A nanobody against an AbfB domain-containing protein, one swap at a time

The target is an AbfB domain-containing protein from Actinoplanes, and the binder is a nanobody of 113 residues.

Target sequence: MSLSSANAAGRYVTAPGGYVLLTAVGPDDPVAARRQATFQVVAGLNDRTCFSFRSADGRYLRHASWRLRLNPSDGSALFRGDATFCPQAGQPAGSVLLESSNYPGWFLRHRGDELWVDQFDGSPGFRADGSFLVRPALAD
Starting nanobody: QVQLVESGGGLVQPGRSLRLSCAASGYPISTYDMAWYRQAPGKQRELVASIFAGGLKLYADSVKGRFTISRDNGKNTVYLQMNSLKPEDTAVYYCNVDFRDYWGQGTQVTVSS

Co-folded model of the target and the binder:
């Protein structure tokens, strides 16, 4: 599966390196670029009602110092919490907000091309930046 | 005023099948993400399957290949087809809309010889 921004059309959560970015990715891009936007949704490592997102090489999306990263698990409770995101209804309908499991009230959102976990401020702008669509994988 | 009513549970032997239904009223389900969760006694509620508004389906690893989530927009109903049932599938099953913290009474599934 892939995650696209609900308010930035054609832009996907991608992990070209250790940091995660919101990037334009299409079907004509190289396989490597499309794989960087491809994740498996699994039961949350910290809470099975929530999600964790695993890359093909076994690394996980997780926050650290509030920035979203792609890292291998170290098996710790901290990592499991950092890598677990709990869904809520986003805007528009059919999109999701992703709340940090270990920091309630803090949500994944984009700041331009960067992905951060920020405290929800109640604004429509925050909700728009934090809303993602679950889409088919861009690559295997 | 959105109401979700789960049905189709029962007592069955291992290896048998059941189909759960979640009838929704108030709003069309075609524009929402729908999910099935389950909770066994003394355990945390867990995600079983999701069907997103775009049609993508997700399954918990423990049910992949055995369970199928589907949606009938004309009947405003979500289904969970449960094949090859195991005792570990014994739980109360809950339907959910948009991952909201709103839960009905659920439907009991008991798999026992």
């Amino acid at each position: 599966m892939s995650l696209s921004s609900a308010n930035a059309a054609g832009r996907y959560v991608t992990a070209p390196g250790g940091y995660v970015l919101l990037t334009a990715v299409g079907p004509d891009d190289p396989v490597a670029a499309r794989r960087q936007a491809t994740f498996q949704v699994v039961a949350g490592l910290n809470d099975r009602t929530c999600f964790s997102f695993r890359s093909a090489d076994g690394r996980y999306l997780r926050h650290a110092s509030w920035r979203l990263r792609l890292n291998p698990s170290d098996g710790s409770a901290l990592f499991r919490g950092d890598a677990t995101f709990c869904p809520q209804a986003g805007q528009p309908a059919g999109s999701v907000l992703l709340e940090s499991s270990n920091y309630p009230g803090w949500f994944l959102r984009h700041r331009g091309d960067e992905l951060w976990v920020d405290q929800f401020d109640g604004s429509p702008g925050f909700r728009a930046d934090g809303s993602f669509l679950v889409r088919p994988a861009l690559a295997d | 005023q959105v109401q979700l009513v789960e049905s189709g549970g029962g007592l069955v032997q291992p290896g048998r099948s059941l189909r759960l239904s979640c009838a929704a009223s108030g709003y069309p389900i075609s524009t929402y993400d729908m999910a099935w969760y389950r909770q066994a006694p003394g355990k945390q509620r867990e995600l079983v399957a999701s069907i997103f508004a775009g049609g993508l389906k997700l399954y918990a690893d423990s049910v992949k290949g055995r369970f199928t989530i589907s949606r009938d927009n004309g009947k405003n109903t979500v289904y969970l087809q449960m094949n090859s049932l195991k005792p570990e599938d014994t739980a109360v099953y809950y339907c959910n809309v948009d991952f909201r913290d709103y839960w009905g009474q659920g439907t009991q599934v008991t798999v026992s010889s």

Both chains are numbered sequentially from their first residue, so the nanobody numbers do not follow an antibody scheme. Every structure and every verdict below comes from computation; none has been checked by experiment.

The site on the target is largely greasy. Val41, Val42, Phe51, Val96 and Val134 offer hydrophobic side chains, while the loop residues Ala93, Gly94 and Ser95 leave backbone exposed. Arg48 and Arg135 add positive charge. In the starting model, Phe99 of the nanobody's third binding loop (CDR3) packs against target Phe51, Pro87 and Val96, and the neighboring Asp98 pairs backbone to backbone with target Ala89. In the second loop (CDR2), Phe52 rests on Val134 and Leu58 on Val41. In the first (CDR1), Tyr32 and Asp33 lie against Ala93 and Gly94, and the backbone of Thr31 hydrogen-bonds to that of Gly94. From the framework, Glu46 forms a salt bridge with Arg48. This nanobody is the first reference; each candidate is compared with the reference of its moment, and replaces it only if predicted to be better.

The first candidate carries histidine in place of Leu58, in CDR2. It is expected to be a far weaker binder, and the reference stays. Leu58 packs on target Val41; with histidine the model settles on no trustworthy placement, so no new contacts can be read. A likely factor is polarity, since histidine is less greasy than the leucine that faces this valine.

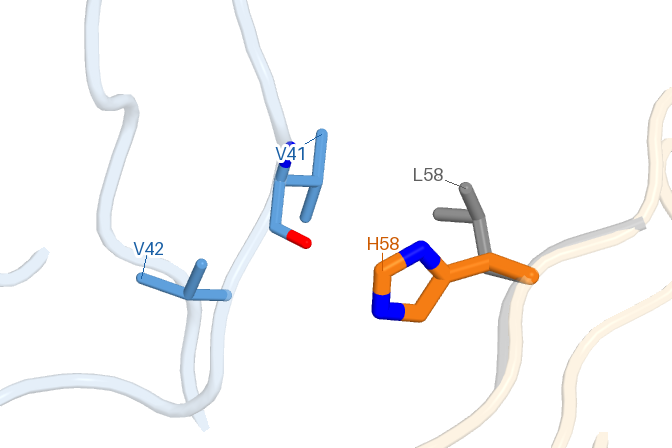
Histidine in place of Leu58, laid onto the earlier design's pose, near target Val41 and Val42, with the old side chain gray, the new one orange and the target blue. Only one of the repeated predictions is pictured each time, with dashes for its possible hydrogen bonds; the text counts only contacts that most of the models share.

The next candidate makes two swaps in CDR1: valine in place of Ile29 and leucine in place of Asp33. Together they are expected to hurt, and the reference is kept. Ile29 has no steady contact with the target, whereas Asp33 packs on Gly94. The candidate's placement is too uncertain to show what replaces that contact. Leucine removes a negative charge, which may matter, but the two swaps are not separated here.

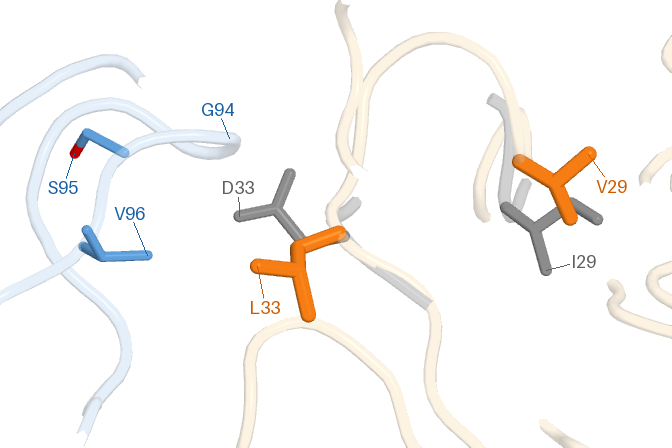
Leucine in place of Asp33 and valine in place of Ile29, near target Gly94, Ser95 and Val96.

Arginine in place of Phe52, in CDR2, comes next. The candidate is expected to bind about as well as the reference, which therefore stands. The similar verdict hides a different arrangement: the nanobody is modelled in another pose. Phe52 packs on target Val134 in the reference, while Arg52 forms a salt bridge with target Asp82 and sits close to Arg62, a residue of like charge. The attraction and the repulsion may partly offset each other. Because the whole pose moves, this says little about whether arginine would suit the original spot beside Val134.

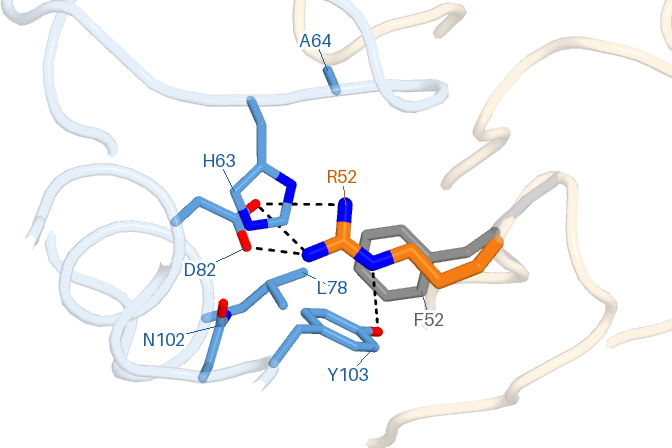
Arginine in place of Phe52, with the old binder laid onto the new pose, near target His63, Ala64, Leu78, Asp82, Asn102 and Tyr103.

Another candidate has valine in place of Ser50, at the start of CDR2. This swap is expected to help, and the candidate becomes the new reference. Neither serine nor valine makes a steady contact with the target, so the contacts do not explain the gain. Valine is the greasier of the two, but how that would improve the prediction remains open.

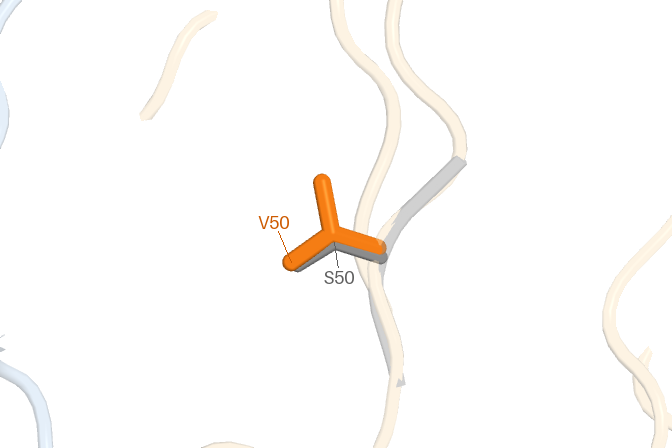
Valine in place of Ser50, with no target residue close enough to be drawn.

With Val50 in place, the next swap is methionine in place of Phe99, in CDR3. It is expected to hurt badly, and the reference does not change. Phe99 packs on target Phe51, Pro87 and Val96, a greasy patch; the methionine version has no reliable placement. Methionine is also hydrophobic, so greasiness alone is apparently not enough. The loss of the flat aromatic ring is a plausible cause.

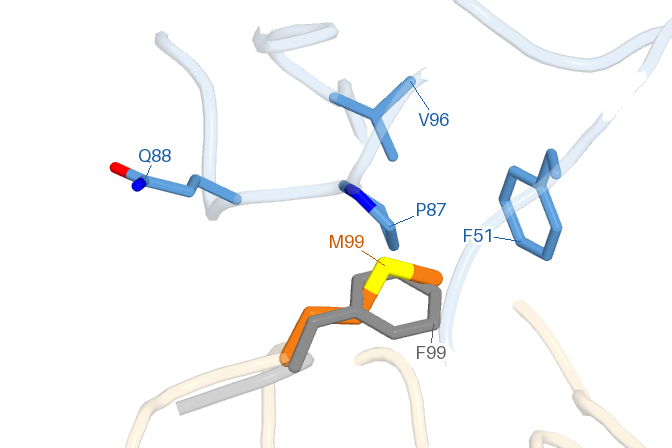
Methionine in place of Phe99, near target Phe51, Pro87, Gln88 and Val96.

Alanine in place of Thr31, in CDR1, is tested next. The candidate is expected to be neither stronger nor weaker to any clear degree, and the reference remains. Both side chains only graze target Ala93 and Gly94. Trimming threonine to alanine removes a hydroxyl group and some bulk, yet the light contact is the same, which suggests that the threonine side chain contributes little here.

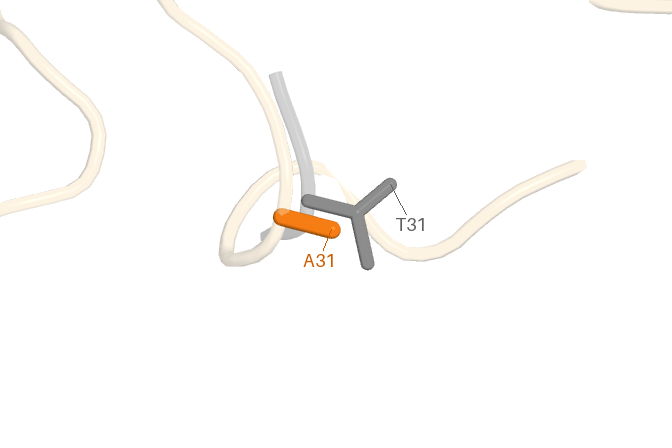
Alanine in place of Thr31, with no target residue close enough to be drawn.

The following candidate has tryptophan in place of Leu56, in CDR2. It is expected to be a weaker binder, so the reference is retained. Leu56 packs on target Val134 and Arg135, but Trp56 packs on Pro136 instead. Tryptophan is much larger than leucine, and its bulk may be what costs it the two original neighbors.

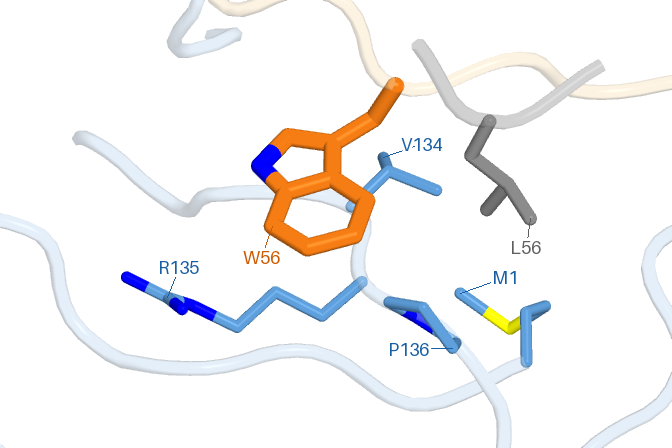
Tryptophan in place of Leu56, near target Met1, Val134, Arg135 and Pro136.

Two CDR2 swaps then arrive together: isoleucine in place of Phe52 and isoleucine in place of Leu56. The pair is expected to hurt severely, and the reference holds. Phe52 packs on target Val134, and Leu56 on Val134 and Arg135. The modelled complex is no longer dependable, so the fate of those contacts is unknown. Isoleucine at 52 gives up an aromatic ring, while at 56 it is a change between greasy side chains of equal size; this candidate alone cannot say which swap matters.

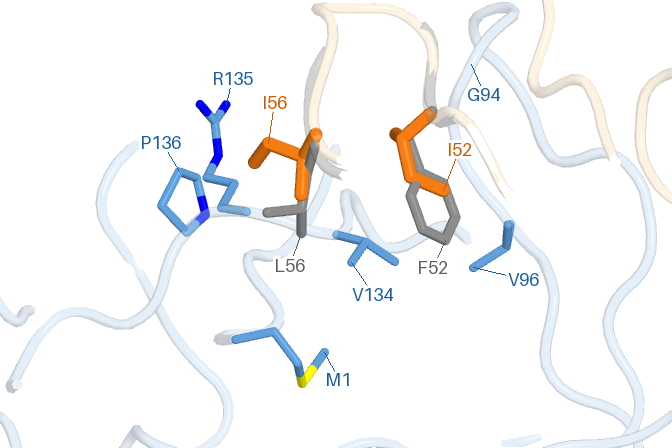
Isoleucine in place of Leu56 and of Phe52, laid onto the earlier design's pose, near target Met1, Gly94, Val96, Val134, Arg135 and Pro136.

Position 58 returns with valine in place of Leu58. No real change is expected, and the reference carries on. Leucine and valine both pack on target Val41. Valine is smaller but still greasy, which probably suffices for this single contact.

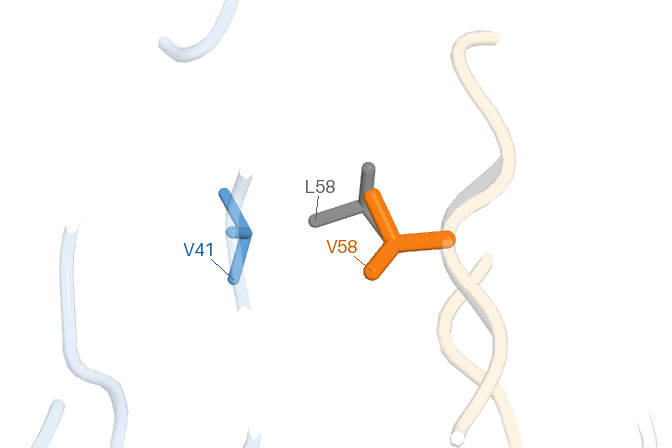
Valine in place of Leu58, near target Val41.

Next is tyrosine in place of Phe99. This candidate is expected to perform on a par with the reference, which is not replaced. Tyr99 keeps the contacts with target Phe51, Pro87 and Val96 and adds Gln88, while Asp33 elsewhere in the nanobody loses its packing on Gly94. Tyrosine retains the aromatic ring that methionine lacks, a likely reason it is tolerated.

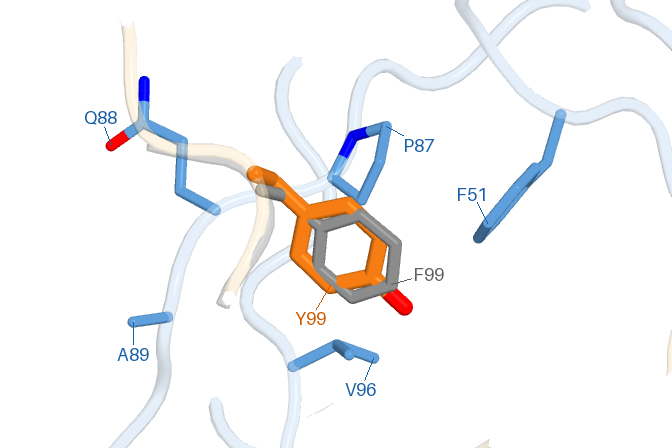
Tyrosine in place of Phe99, near target Phe51, Pro87, Gln88, Ala89 and Val96.

Isoleucine in place of Leu56 is now tried alone. It is expected to be a far stronger binder, and it becomes the new reference. Where Leu56 packs on target Val134 and Arg135, Ile56 also reaches Met1 and Pro136, and Leu58 gains a contact with Val42. The broader greasy contact probably contributes. The earlier double swap began from the same reference, so what separates the two candidates is isoleucine at 52: beside Ile56, losing Phe52 is predicted to be very costly.

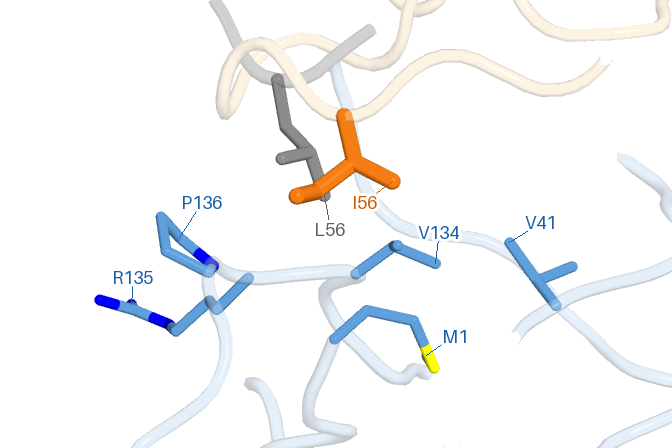
Isoleucine in place of Leu56, near target Met1, Val41, Val134, Arg135 and Pro136.

On this reference, with Val50 and Ile56, isoleucine in place of Tyr32 is combined with tyrosine in place of Phe52. The combination is expected to be a far weaker binder, and the reference is unchanged. Tyr32 packs on target Ala93, and Phe52 now packs on both Phe51 and Val134. The candidate yields no firm placement. One swap removes an aromatic ring and the other adds a polar hydroxyl, but their effects cannot be told apart.

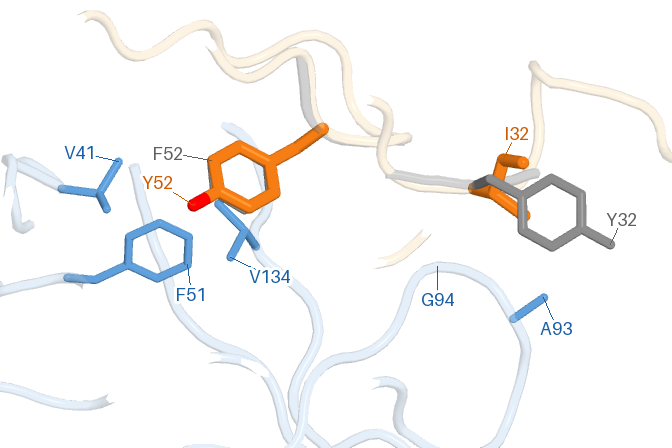
Tyrosine in place of Phe52 and isoleucine in place of Tyr32, laid onto the earlier design's pose, near target Val41, Phe51, Ala93, Gly94 and Val134.

Another pair follows in CDR2: serine in place of Ala53 and valine in place of Leu58. It is expected to hurt, and the reference stays where it is. Ala53 only brushes Gly94, while the Ser53 side chain hydrogen-bonds to that residue's backbone. At 58, leucine packs on target Val41, Val42 and Phe51, but valine keeps only Val41. Leu47 and Val50 pick up contacts with Phe51. Valine's smaller size may explain the narrower reach at 58, though the pair leaves the blame unassigned.

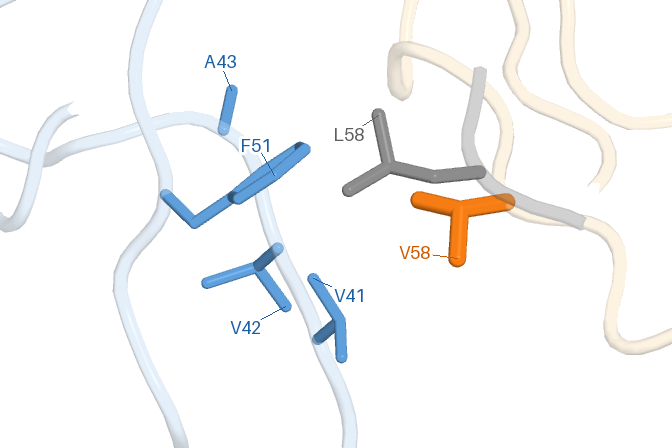
Valine in place of Leu58, from the candidate that also has serine in place of Ala53, near target Val41, Val42, Ala43 and Phe51.

The next candidate combines leucine in place of Phe52 with isoleucine in place of Leu58. A large loss is expected, and the reference survives. Leu52 keeps target Val134 but not Phe51, and Ile58 keeps Val41 but not Val42 or Phe51. Further away, Thr31 loses its backbone hydrogen bond with Gly94, Tyr32 its packing on Ala93, and Ile56 its contact with Arg135. Leu47 gains packing on Phe51 and a backbone pairing with Arg48. Replacing the aromatic ring at 52 may contribute, but the share of each swap is unknown.

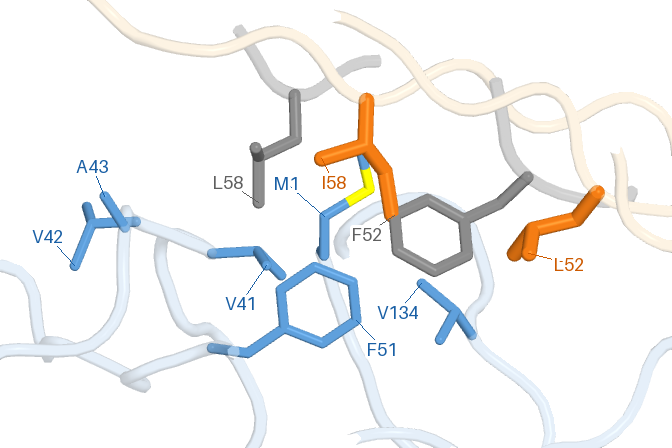
Isoleucine in place of Leu58 and leucine in place of Phe52, near target Met1, Val41, Val42, Ala43, Phe51 and Val134.

Asparagine in place of Asp33 is then paired with histidine in place of Leu58. Together they are expected to help, and this candidate becomes the new reference. Asp33 packs on target Gly94; Asn33 does too, and its side chain adds a hydrogen bond to that glycine's backbone. His58 keeps Val41, Val42 and Phe51 and adds Ala43, while Leu47 gains Phe51. Histidine alone looked poor in the starting design, so its polarity does not rule it out here. Whether Asn33, the altered surroundings or both make the difference is not resolved.

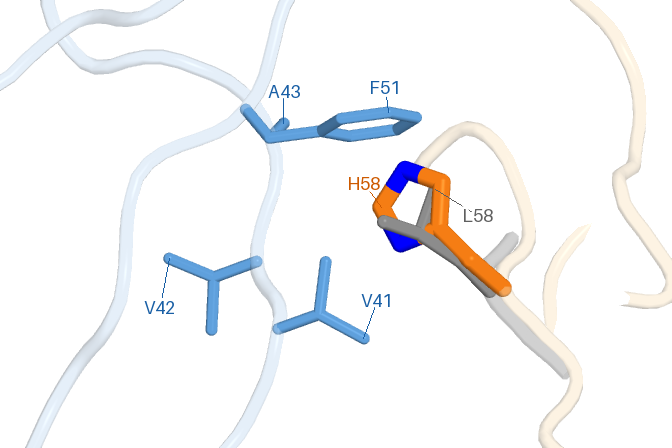
Histidine in place of Leu58, from the candidate that also has asparagine in place of Asp33, near target Val41, Val42, Ala43 and Phe51.

Against this reference, serine in place of Thr31 is joined by asparagine in place of Phe99. The candidate is expected to be far weaker, and the reference is not displaced. Ser31 preserves the backbone hydrogen bond with target Gly94. Asn99, however, packs only on Pro87, giving up Phe51 and Val96, and Asp98 loses its backbone pairing with Ala89. A small polar side chain is a poor match for this greasy patch, which probably accounts for much of the loss, although the swaps are not tested separately.

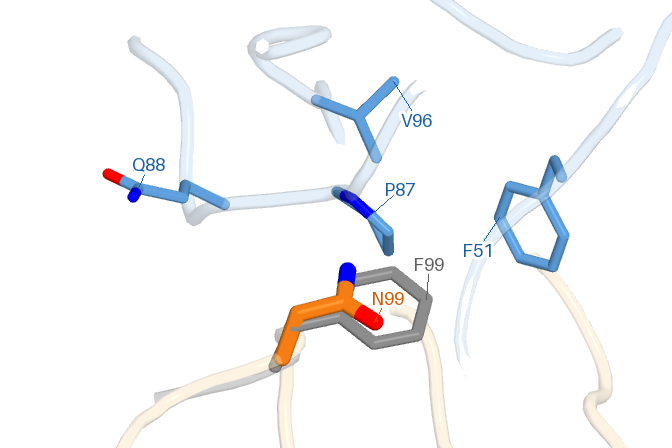
Asparagine in place of Phe99, from the candidate that also has serine in place of Thr31, near target Phe51, Pro87, Gln88 and Val96.

The best design overall is therefore the reference with Asn33, Val50, Ile56 and His58, which is expected to be a far stronger binder than the starting nanobody.

Final nanobody: QVQLVESGGGLVQPGRSLRLSCAASGYPISTYNMAWYRQAPGKQRELVAVIFAGGIKHYADSVKGRFTISRDNGKNTVYLQMNSLKPEDTAVYYCNVDFRDYWGQGTQVTVSS

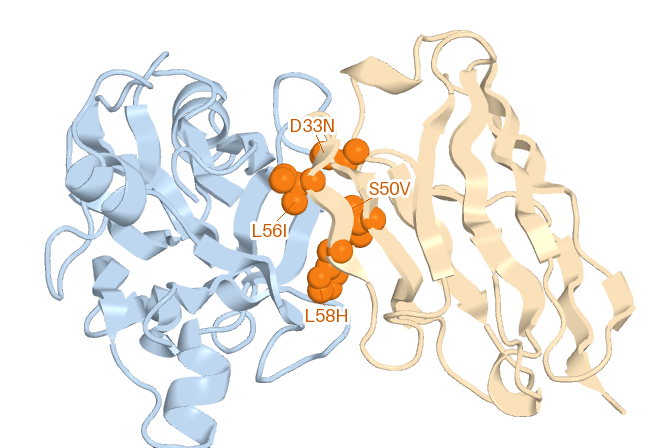
The whole final complex, with the target pale blue, the nanobody pale orange and the side chains that differ from the start shown as orange spheres.

What this target wants, as far as the predictions go, is a nanobody that covers its greasy patches closely. At 99, they favor an aromatic side chain against target Phe51, Pro87 and Val96: phenylalanine and tyrosine are about equal, methionine is much worse, and asparagine fares badly in a pair. At 52, phenylalanine is the safest choice beside Phe51 and Val134. Isoleucine there is costly next to Ile56; leucine and tyrosine appear only in failing pairs, and arginine holds its own only by way of another pose.

Position 56 favors isoleucine, which spans Met1, Val134, Arg135 and Pro136, over leucine or bulky tryptophan. Position 58 depends on its surroundings: leucine and valine can be equivalent, and histidine is favored only alongside Asn33 in the later design. At 33, asparagine suits the exposed backbone of Gly94, though its benefit is never isolated from that of His58. Valine at 50 is favored for reasons the contacts do not reveal.

At 31, the backbone contact with Gly94 seems to matter more than the side chain, since alanine is tolerated. Tyr32 is best left alone, with the caution that its only replacement came in a pair. Above all, the predictions advise against trading the aromatic rings at 52 and 99 for smaller or more flexible side chains, and against judging a swap at 58 without regard to its neighbors.